Student: How does a nanobody grip a patch that mixes a carboxylate, amides and threonine hydroxyls with greasy side chains? Covering polar groups costs them their water, while nonpolar ones need a close fit. The target is an ester cyclase from Streptosporangiaceae.

Target sequence: MSDLWAVKRQLADALNEHNLEAVLEVFSPDAVLVSPFGVAEGHEQIGWMYEQVFRSFPDFQLIVWYEATACDAPMMVEWTATGTHLGPILLPDGREMEATNRPVTFRGTCASFVEDGKIKTHREYFDQLELYTQLGLGLAEVAS

Starting nanobody: EVQLVESGGGLVQAGGSLRLSCVASGITSDLYSMAWYRQPPGNERDWVATIGRSYTVYADSVKGRFTVSRDNAKNTLYLQMNSLEPEDTATYYCWDFFRRIWGQGTLVTVSS

Modelled complex:
């Protein structure tokens, strides 16, 4: 077993404790996080992104499925995230959606590249529609 | 078929206590994050508390009065409700985040 996986477990533990400082310690100071929400570069932007998660879902919890892959360069895992929509959430169009009190469960994968014991690049992949339909939003056809 | 069944509701005077249970049947894997919700008569369903493996969070309106716990060996979630107030009158539901299922609910009526 490689020490590389310890970094990933530290991130999951820190997220489950809602400990922003511990989350950031897992990332290198110049790390890049890429997700469907956008690109965050460095601790300030990465911290802001995770802070929004905790703001929107004060009971946020993450289940990581470490045995879903054997890939460690990058380290790839599947995950399930759960929470209750109890705070504002920023939508891709820049609007804030007020709390709906609805529970959400959504799944994804991520790939992490580690250098010198810290995450240098972190890429998140998840279905935004799975999340938004649980919040009461849906697809709308673009008028032709 | 996986089902959640709540029990323990009833009529209680203000200041009293009740303990609700939610039994998960048909489960072949672990329970993960679970929650209690309640729906007051004529109102929307409101969040009460969430329990994860090592993390619990309560709505402000119930902090210090309600305690959520679980017994994984029995696949059962509990809600201990103390110092009940008339505003706590509602149908209480349990929710399994992982399986995305609701229980059928148990009615709690708190009288003055």
């Amino acid at each position: 077993m490689s020490d590389l996986w310890a970094v990933k477990r530290q991130l999951a533990d820190a997220l489950n404790e809602h400990n922003l400082e511990a989350v950031l310690e897992v990332f290198s100071p110049d790390a890049v996080l890429v997700s469907p929400f956008g690109v965050a570069e460095g601790h300030e932007q990465i911290g802001w992104m995770y802070e929004q998660v905790f703001r929107s879902f004060p009971d946020f919890q993450l289940i990581v499925w470490y045995e879903a892959t054997a890939c460690d360069a990058p380290m790839m895992v599947e995950w399930t995230a759960t929470g209750t929509h109890l705070g504002p959430i920023l939508l891709p169009d820049g609007r804030e959606m007020e709390a709906t009190n609805r529970p959400v469960t959504f799944r994804g994968t991520c790939a992490s590249f580690v250098e010198d014991g810290k995450i240098k690049t972190h890429r998140e992949y998840f279905d935004q529609l799975e999340l938004y339909t649980q919040l009461g939003l849906g697809l709308a056809e673009v008028a032709s | 078929e996986v089902q959640l069944v709540e029990s323990g509701g009833g009529l209680v005077q203000a200041g009293g206590s009740l303990r609700l249970s939610c039994v998960a049947s048909g489960i072949t894997s672990d329970l993960y994050s679970m929650a209690w919700y309640r729906q007051p008569p004529g109102n929307e369903r409101d969040w009460v508390a969430t329990i994860g493996r090592s993390y619990t969070v309560y709505a402000d309106s119930v902090k210090g009065r309600f305690t959520v716990s679980r017994d994984n060996a029995k696949n059962t979630l509990y809600l201990q409700m103390n110092s009940l107030e008339p505003e706590d009158t509602a149908t209480y539901y349990c929710w399994d985040f992982f399986r995305r299922i609701w229980g059928q609910g148990t009615l709690v009526t708190v009288s003055s």

Tutor: Each side chain has to suit the chemistry it faces. Every structure and binding effect we discuss is predicted by computation, not measured. Numbering runs sequentially along each chain, without an antibody scheme. Each mutant is built from and compared with the incumbent, the best design so far.

Student: What does Tyr32Lys do in CDR1?

Tutor: Predicted binding is essentially unchanged, so the incumbent stays. Tyrosine rests against the target's Ile63 and Trp65, while lysine reaches only Ile63. The ring's contact with Trp65 seems dispensable here.

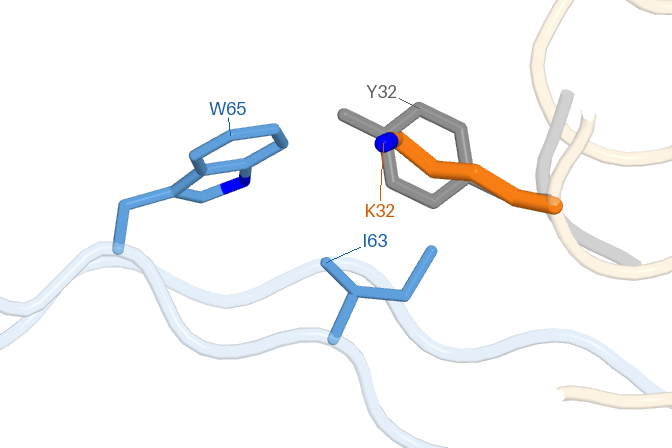
Tyr32Lys beside the target's Ile63 and Trp65, with the old side chain gray, the new one orange and target residues blue. These views use one predicted model apiece and draw its polar contacts as dashes; the text follows the consensus of the predictions, so the two can differ.

Student: And Val57Asn, in CDR2?

Tutor: The modelled interaction gets much weaker. Asparagine keeps valine's contact with the target's Asp59 and adds a hydrogen bond to Gln61, but the pose shifts. The binder's Tyr32 leaves Ile63 and Trp65, and its Ser33 loses a hydrogen bond to Thr82. The local gain apparently fails to repay those losses.

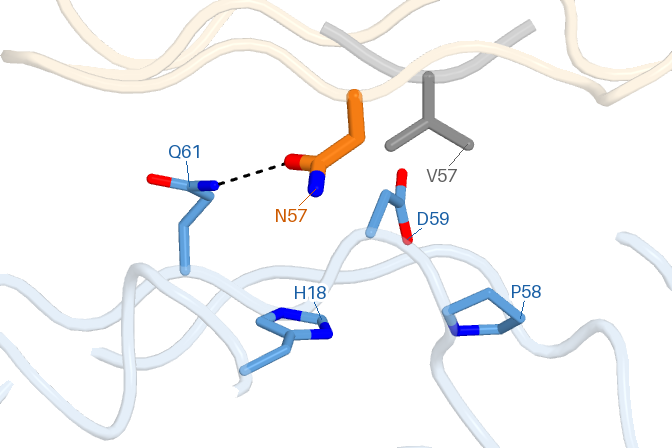
Val57Asn with the target's His18, Pro58, Asp59 and Gln61.

Student: What about Thr50Val, also in CDR2?

Tutor: It underperforms badly in silico. Threonine touches the target's Asp59 and hydrogen-bonds to it, whereas the mutant has no reliable pose. Valine is nearly the same shape, with a methyl in place of the hydroxyl, which suggests that the carboxylate needs its polar partner.

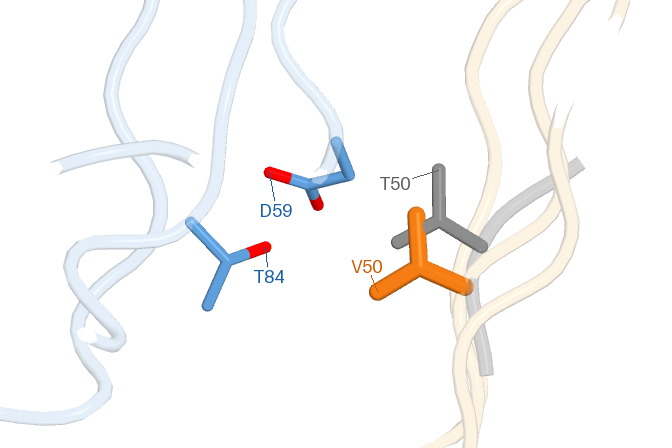
Thr50Val near the target's Asp59 and Thr84.

Student: How does Ser33Ala fare in CDR1?

Tutor: Predicted binding is reduced. Serine's hydrogen bond to the target's Thr82 disappears, and alanine only grazes Gln61 and Thr82. The binder's Tyr32 also loses Trp65. Alanine probably offers too little in exchange for the hydroxyl.

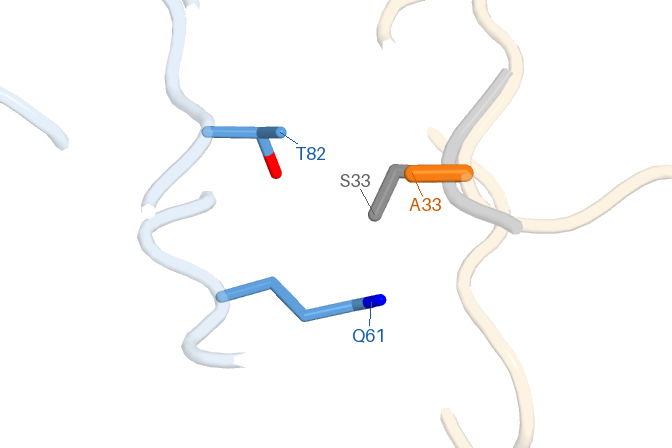
Ser33Ala facing the target's Gln61 and Thr82.

Student: What happens with Phe97Leu in CDR3?

Tutor: The modelled interaction gets far weaker. Phenylalanine lies across the target's Thr82, Gly83 and Pro103, while its backbone hydrogen-bonds to Thr105. With leucine, the binder cannot be placed with confidence. Glycine leaves a strand's backbone exposed, and a flat ring may cover it better than a branched chain.

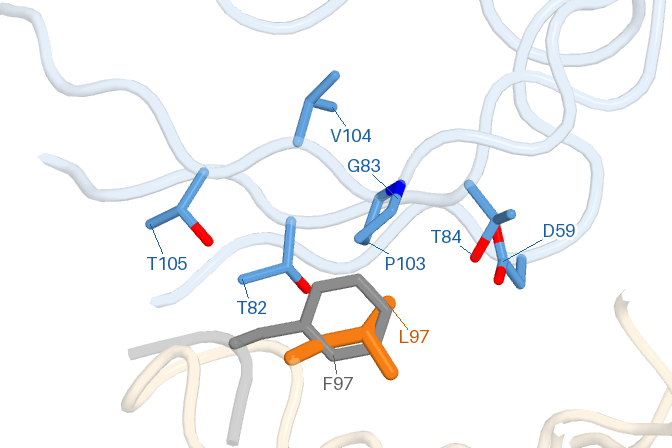
Phe97Leu with the target's Thr82, Gly83, Pro103 and Thr105.

Student: And Thr50Tyr + Val57Gly + Arg100Gly together?

Tutor: Predicted binding is sharply reduced, and no dependable pose emerges. In the incumbent, Thr50 and Val57 meet the target's Asp59, and Arg100 in CDR3 touches Thr105 and Gln134. Tyrosine may crowd the aspartate, and the glycines remove side chains and may loosen the loops, but the effects cannot be separated.

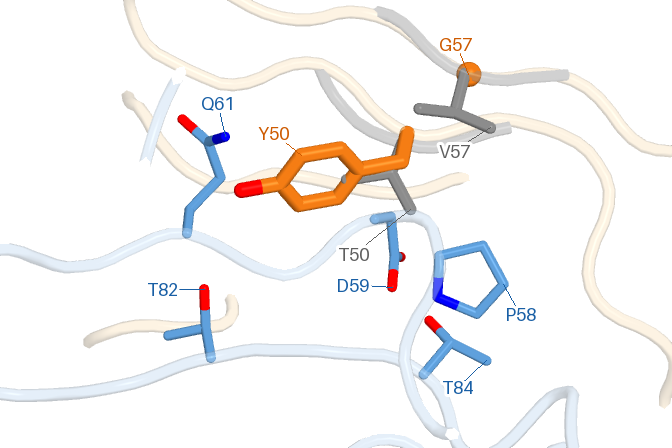
Thr50Tyr and Val57Gly laid onto the incumbent's pose, near the target's Asp59, Gln61 and Thr84.

Student: What does Phe97Val give?

Tutor: A mutant that heavily underperforms in silico, with its placement uncertain. Valine is shorter than leucine and presumably cannot span the target's Thr82, Gly83 and Pro103 as the ring does. Being hydrophobic does not seem to be enough here.

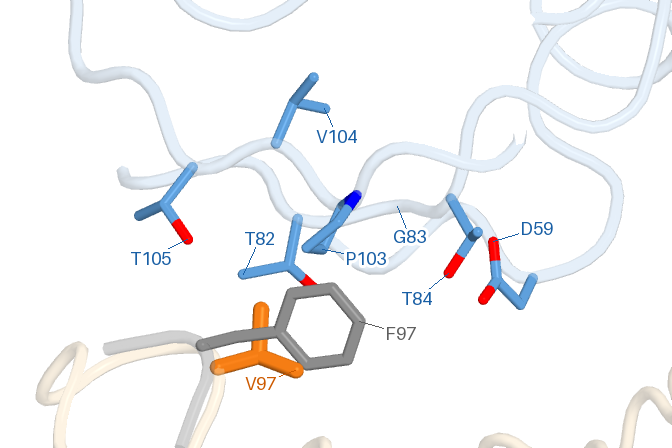
Phe97Val opposite the target's Thr82, Gly83 and Pro103.

Student: How about Ser33Asp?

Tutor: The modelled interaction gets much weaker, and no trustworthy arrangement is found. Serine offers the target's Thr82 a small, neutral hydroxyl. Aspartate can accept hydrogen bonds too, but burying its charge beside Gln61 and Thr82 is likely to be costly.

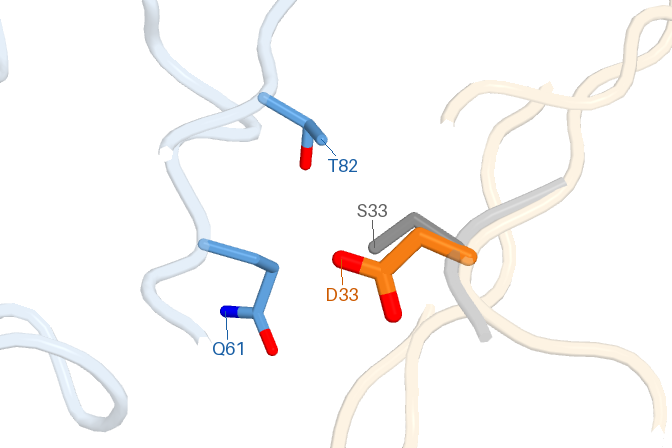
Ser33Asp laid onto the incumbent's pose, beside the target's Gln61 and Thr82.

Student: And Thr50Lys?

Tutor: Predicted binding is greatly reduced. Lysine could in principle form a salt bridge with the target's Asp59, but the mutant has no convincing pose. Threonine already reaches that residue, so a much longer chain may overshoot or crowd it.

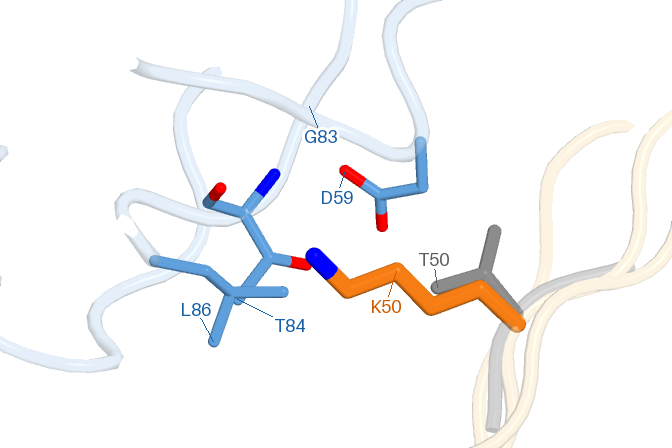
Thr50Lys laid onto the incumbent's pose, near the target's Asp59, Thr84 and Leu86.

Student: What of Thr50Ile?

Tutor: It underperforms in silico by a wide margin, leaving the pose unresolved. Isoleucine keeps threonine's branching but adds bulk and cannot hydrogen-bond to the target's Asp59. Taken with valine and lysine, this points to a need for a short hydrogen-bond donor.

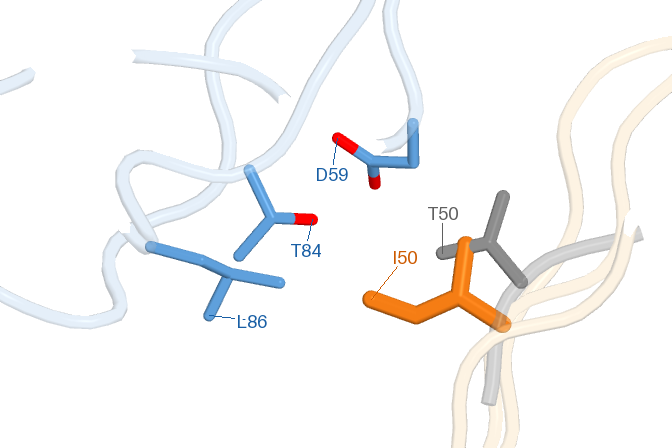
Thr50Ile with the target's Asp59, Thr84 and Leu86.

Student: What does Tyr55Lys do in CDR2?

Tutor: Predicted binding is improved, and this mutant becomes the incumbent. Tyrosine touches the target's His18 and Gln61, while lysine keeps only His18, so the contacts do not explain the gain. A positive charge might suit the nearby Glu17 and Asp59, though no salt bridge appears.

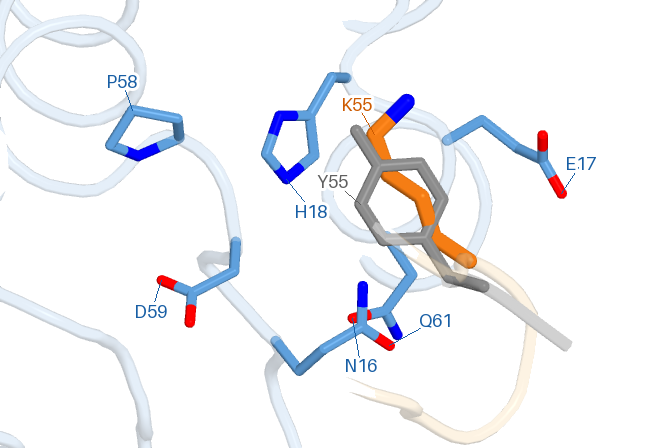
Tyr55Lys among the target's Asn16, Glu17, His18, Asp59 and Gln61.

Student: With Lys55 in place, what about Ser33Val?

Tutor: The modelled interaction gets stronger, so Val33 is carried forward too. Valine gives up serine's hydrogen bond to the target's Thr82 but nestles against both Gln61 and Thr82. Elsewhere, the binder's Tyr37 gains contact with Thr84, Trp47 hydrogen-bonds to Asp59, and Arg53 meets Ile63. Its Tyr32 loses Ile63, and Tyr37 loses a hydrogen bond to Asn101's backbone. I infer that valine fills space that alanine leaves empty, without aspartate's charge.

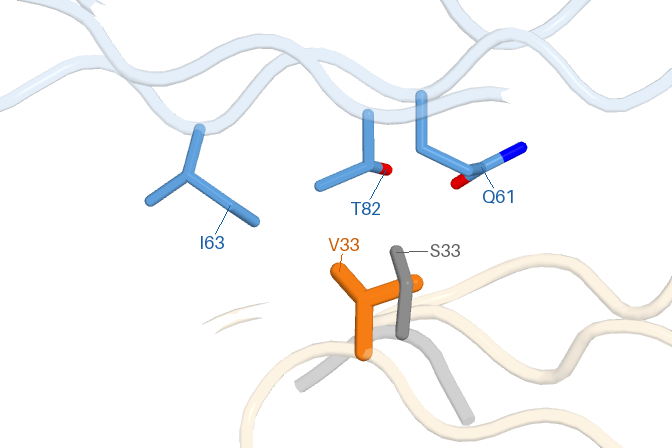
Ser33Val with the target's Gln61, Ile63 and Thr82.

Student: How does Val33His + Gly52Leu + Arg100His turn out?

Tutor: Predicted binding is strongly reduced, with no credible pose. In the incumbent, Val33 sits against the target's Gln61 and Thr82, Gly52 in CDR2 just brushes Gln61, and Arg100 meets Thr105 and Gln134. Two larger side chains around Gln61 could crowd it, but no single replacement can be blamed.

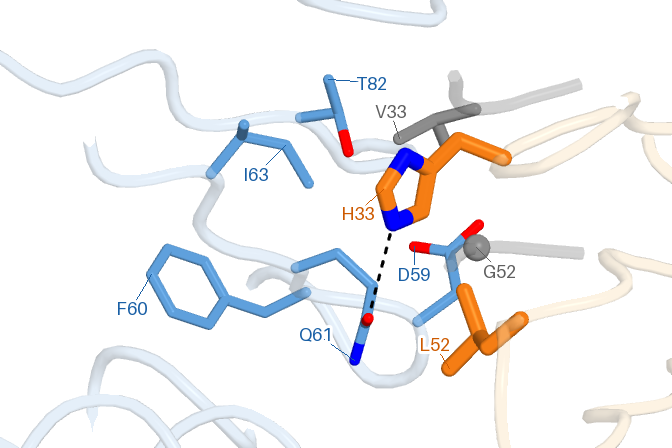
Val33His and Gly52Leu near the target's Asp59, Gln61, Ile63 and Thr82.

Student: And Tyr32Phe + Phe98Gly + Arg100Lys?

Tutor: That mutant underperforms severely in silico, and its position on the target is unclear. The incumbent's Tyr32 touches the target's Trp65, Arg100 touches Thr105 and Gln134, and Phe98 in CDR3 covers Ile63, Trp65, Thr80 and Thr82. Removing that ring is a plausible cause, since the other replacements are conservative, but it is not tested alone.

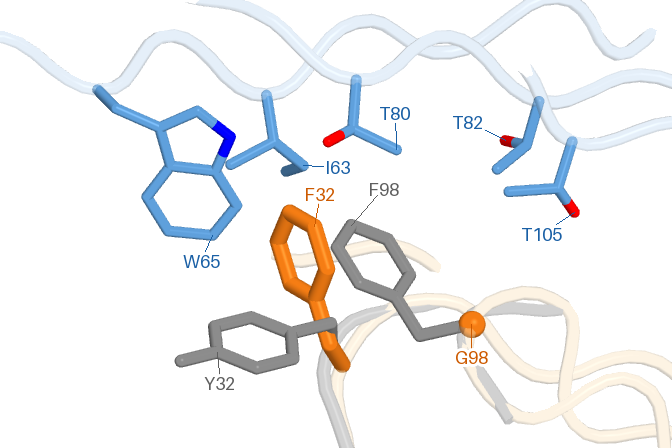
Tyr32Phe and Phe98Gly laid onto the incumbent's pose, by the target's Ile63, Trp65, Thr80 and Thr82.

Student: What about Lys55Asn + Val57His + Arg100Tyr?

Tutor: It outperforms the incumbent in silico and takes its place. Lys55 by now only skims the target's Asn16, Glu17 and Gln61, whereas Asn55 settles against Asn16. His57 keeps valine's contact with Asp59, adds His18, and hydrogen-bonds to Gln61 and the backbone of Asn16. Tyr100 gives up arginine's contact with Gln134, but stays against Thr105 and hydrogen-bonds to its backbone.

Histidine's ring can donate and accept hydrogen bonds, which may suit this polar corner. Asparagine at 57 also reaches Gln61 yet underperforms in silico, so that bond is no guarantee. The credit belongs to the combination.

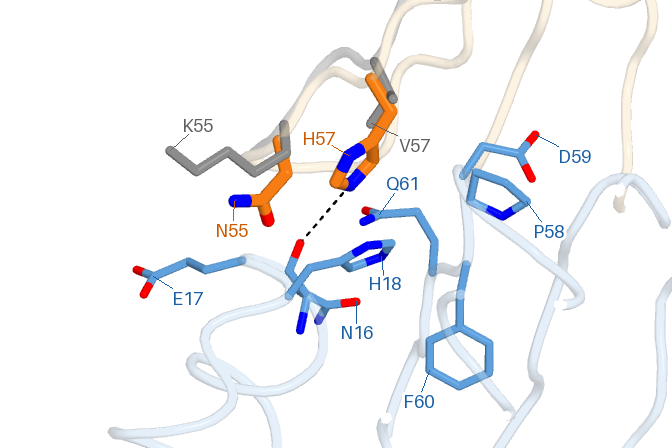
Val57His and Lys55Asn with the target's Asn16, His18, Asp59 and Gln61.

Student: And His57Val + Phe97His + Tyr100Arg?

Tutor: The modelled interaction gets far weaker, and no pose can be trusted. Restoring valine and arginine removes the side chains that hydrogen-bond to the target's Asn16, Gln61 and Thr105. Histidine also puts a smaller, more polar ring where Phe97 covers Thr82, Gly83 and Pro103. That fits the other results at 97, although the reversions may contribute.

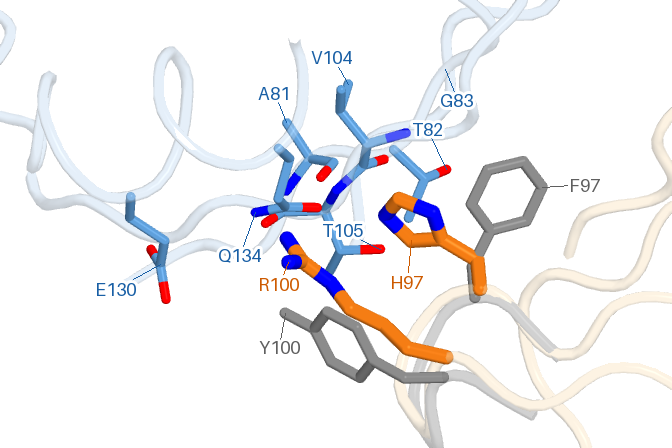
Phe97His and Tyr100Arg laid onto the incumbent's pose, near the target's Thr82, Gly83, Thr105 and Gln134.

Student: Which design is best overall?

Tutor: The one that differs from the start by Ser33Val + Tyr55Asn + Val57His + Arg100Tyr. Its predicted binding is greatly improved, and its interface is modelled with confidence.

Final nanobody: EVQLVESGGGLVQAGGSLRLSCVASGITSDLYVMAWYRQPPGNERDWVATIGRSNTHYADSVKGRFTVSRDNAKNTLYLQMNSLEPEDTATYYCWDFFRYIWGQGTLVTVSS

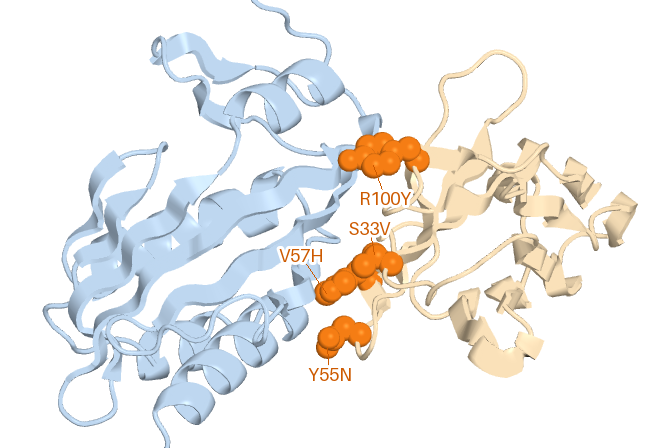
The whole final complex, with the target pale blue, the binder pale orange and side chains that differ from the start shown as orange spheres.

Student: So what does this target want from a binder?

Tutor: The predictions favor a short hydroxyl side chain, Thr50, facing the target's Asp59, and a flat, nonpolar ring, Phe97, over Thr82, Gly83 and Pro103. At binder position 33, they favor a compact hydrophobic residue against Gln61 and Thr82. Asn55, His57 and Tyr100 are favored as a set, meeting the target around Asn16, Gln61 and Thr105.

Phe98 looks worth keeping over Ile63 and Trp65, on less direct evidence, while position 32 tolerates lysine. The framework's Tyr37 and Trp47 hold Thr84 and Leu86 in the model, though neither is varied.

The predictions argue against nonpolar or long side chains at 50, aliphatic ones at 97, and alanine or aspartate at 33. They also caution against a new hydrogen bond that comes with a shifted pose and lost contacts elsewhere.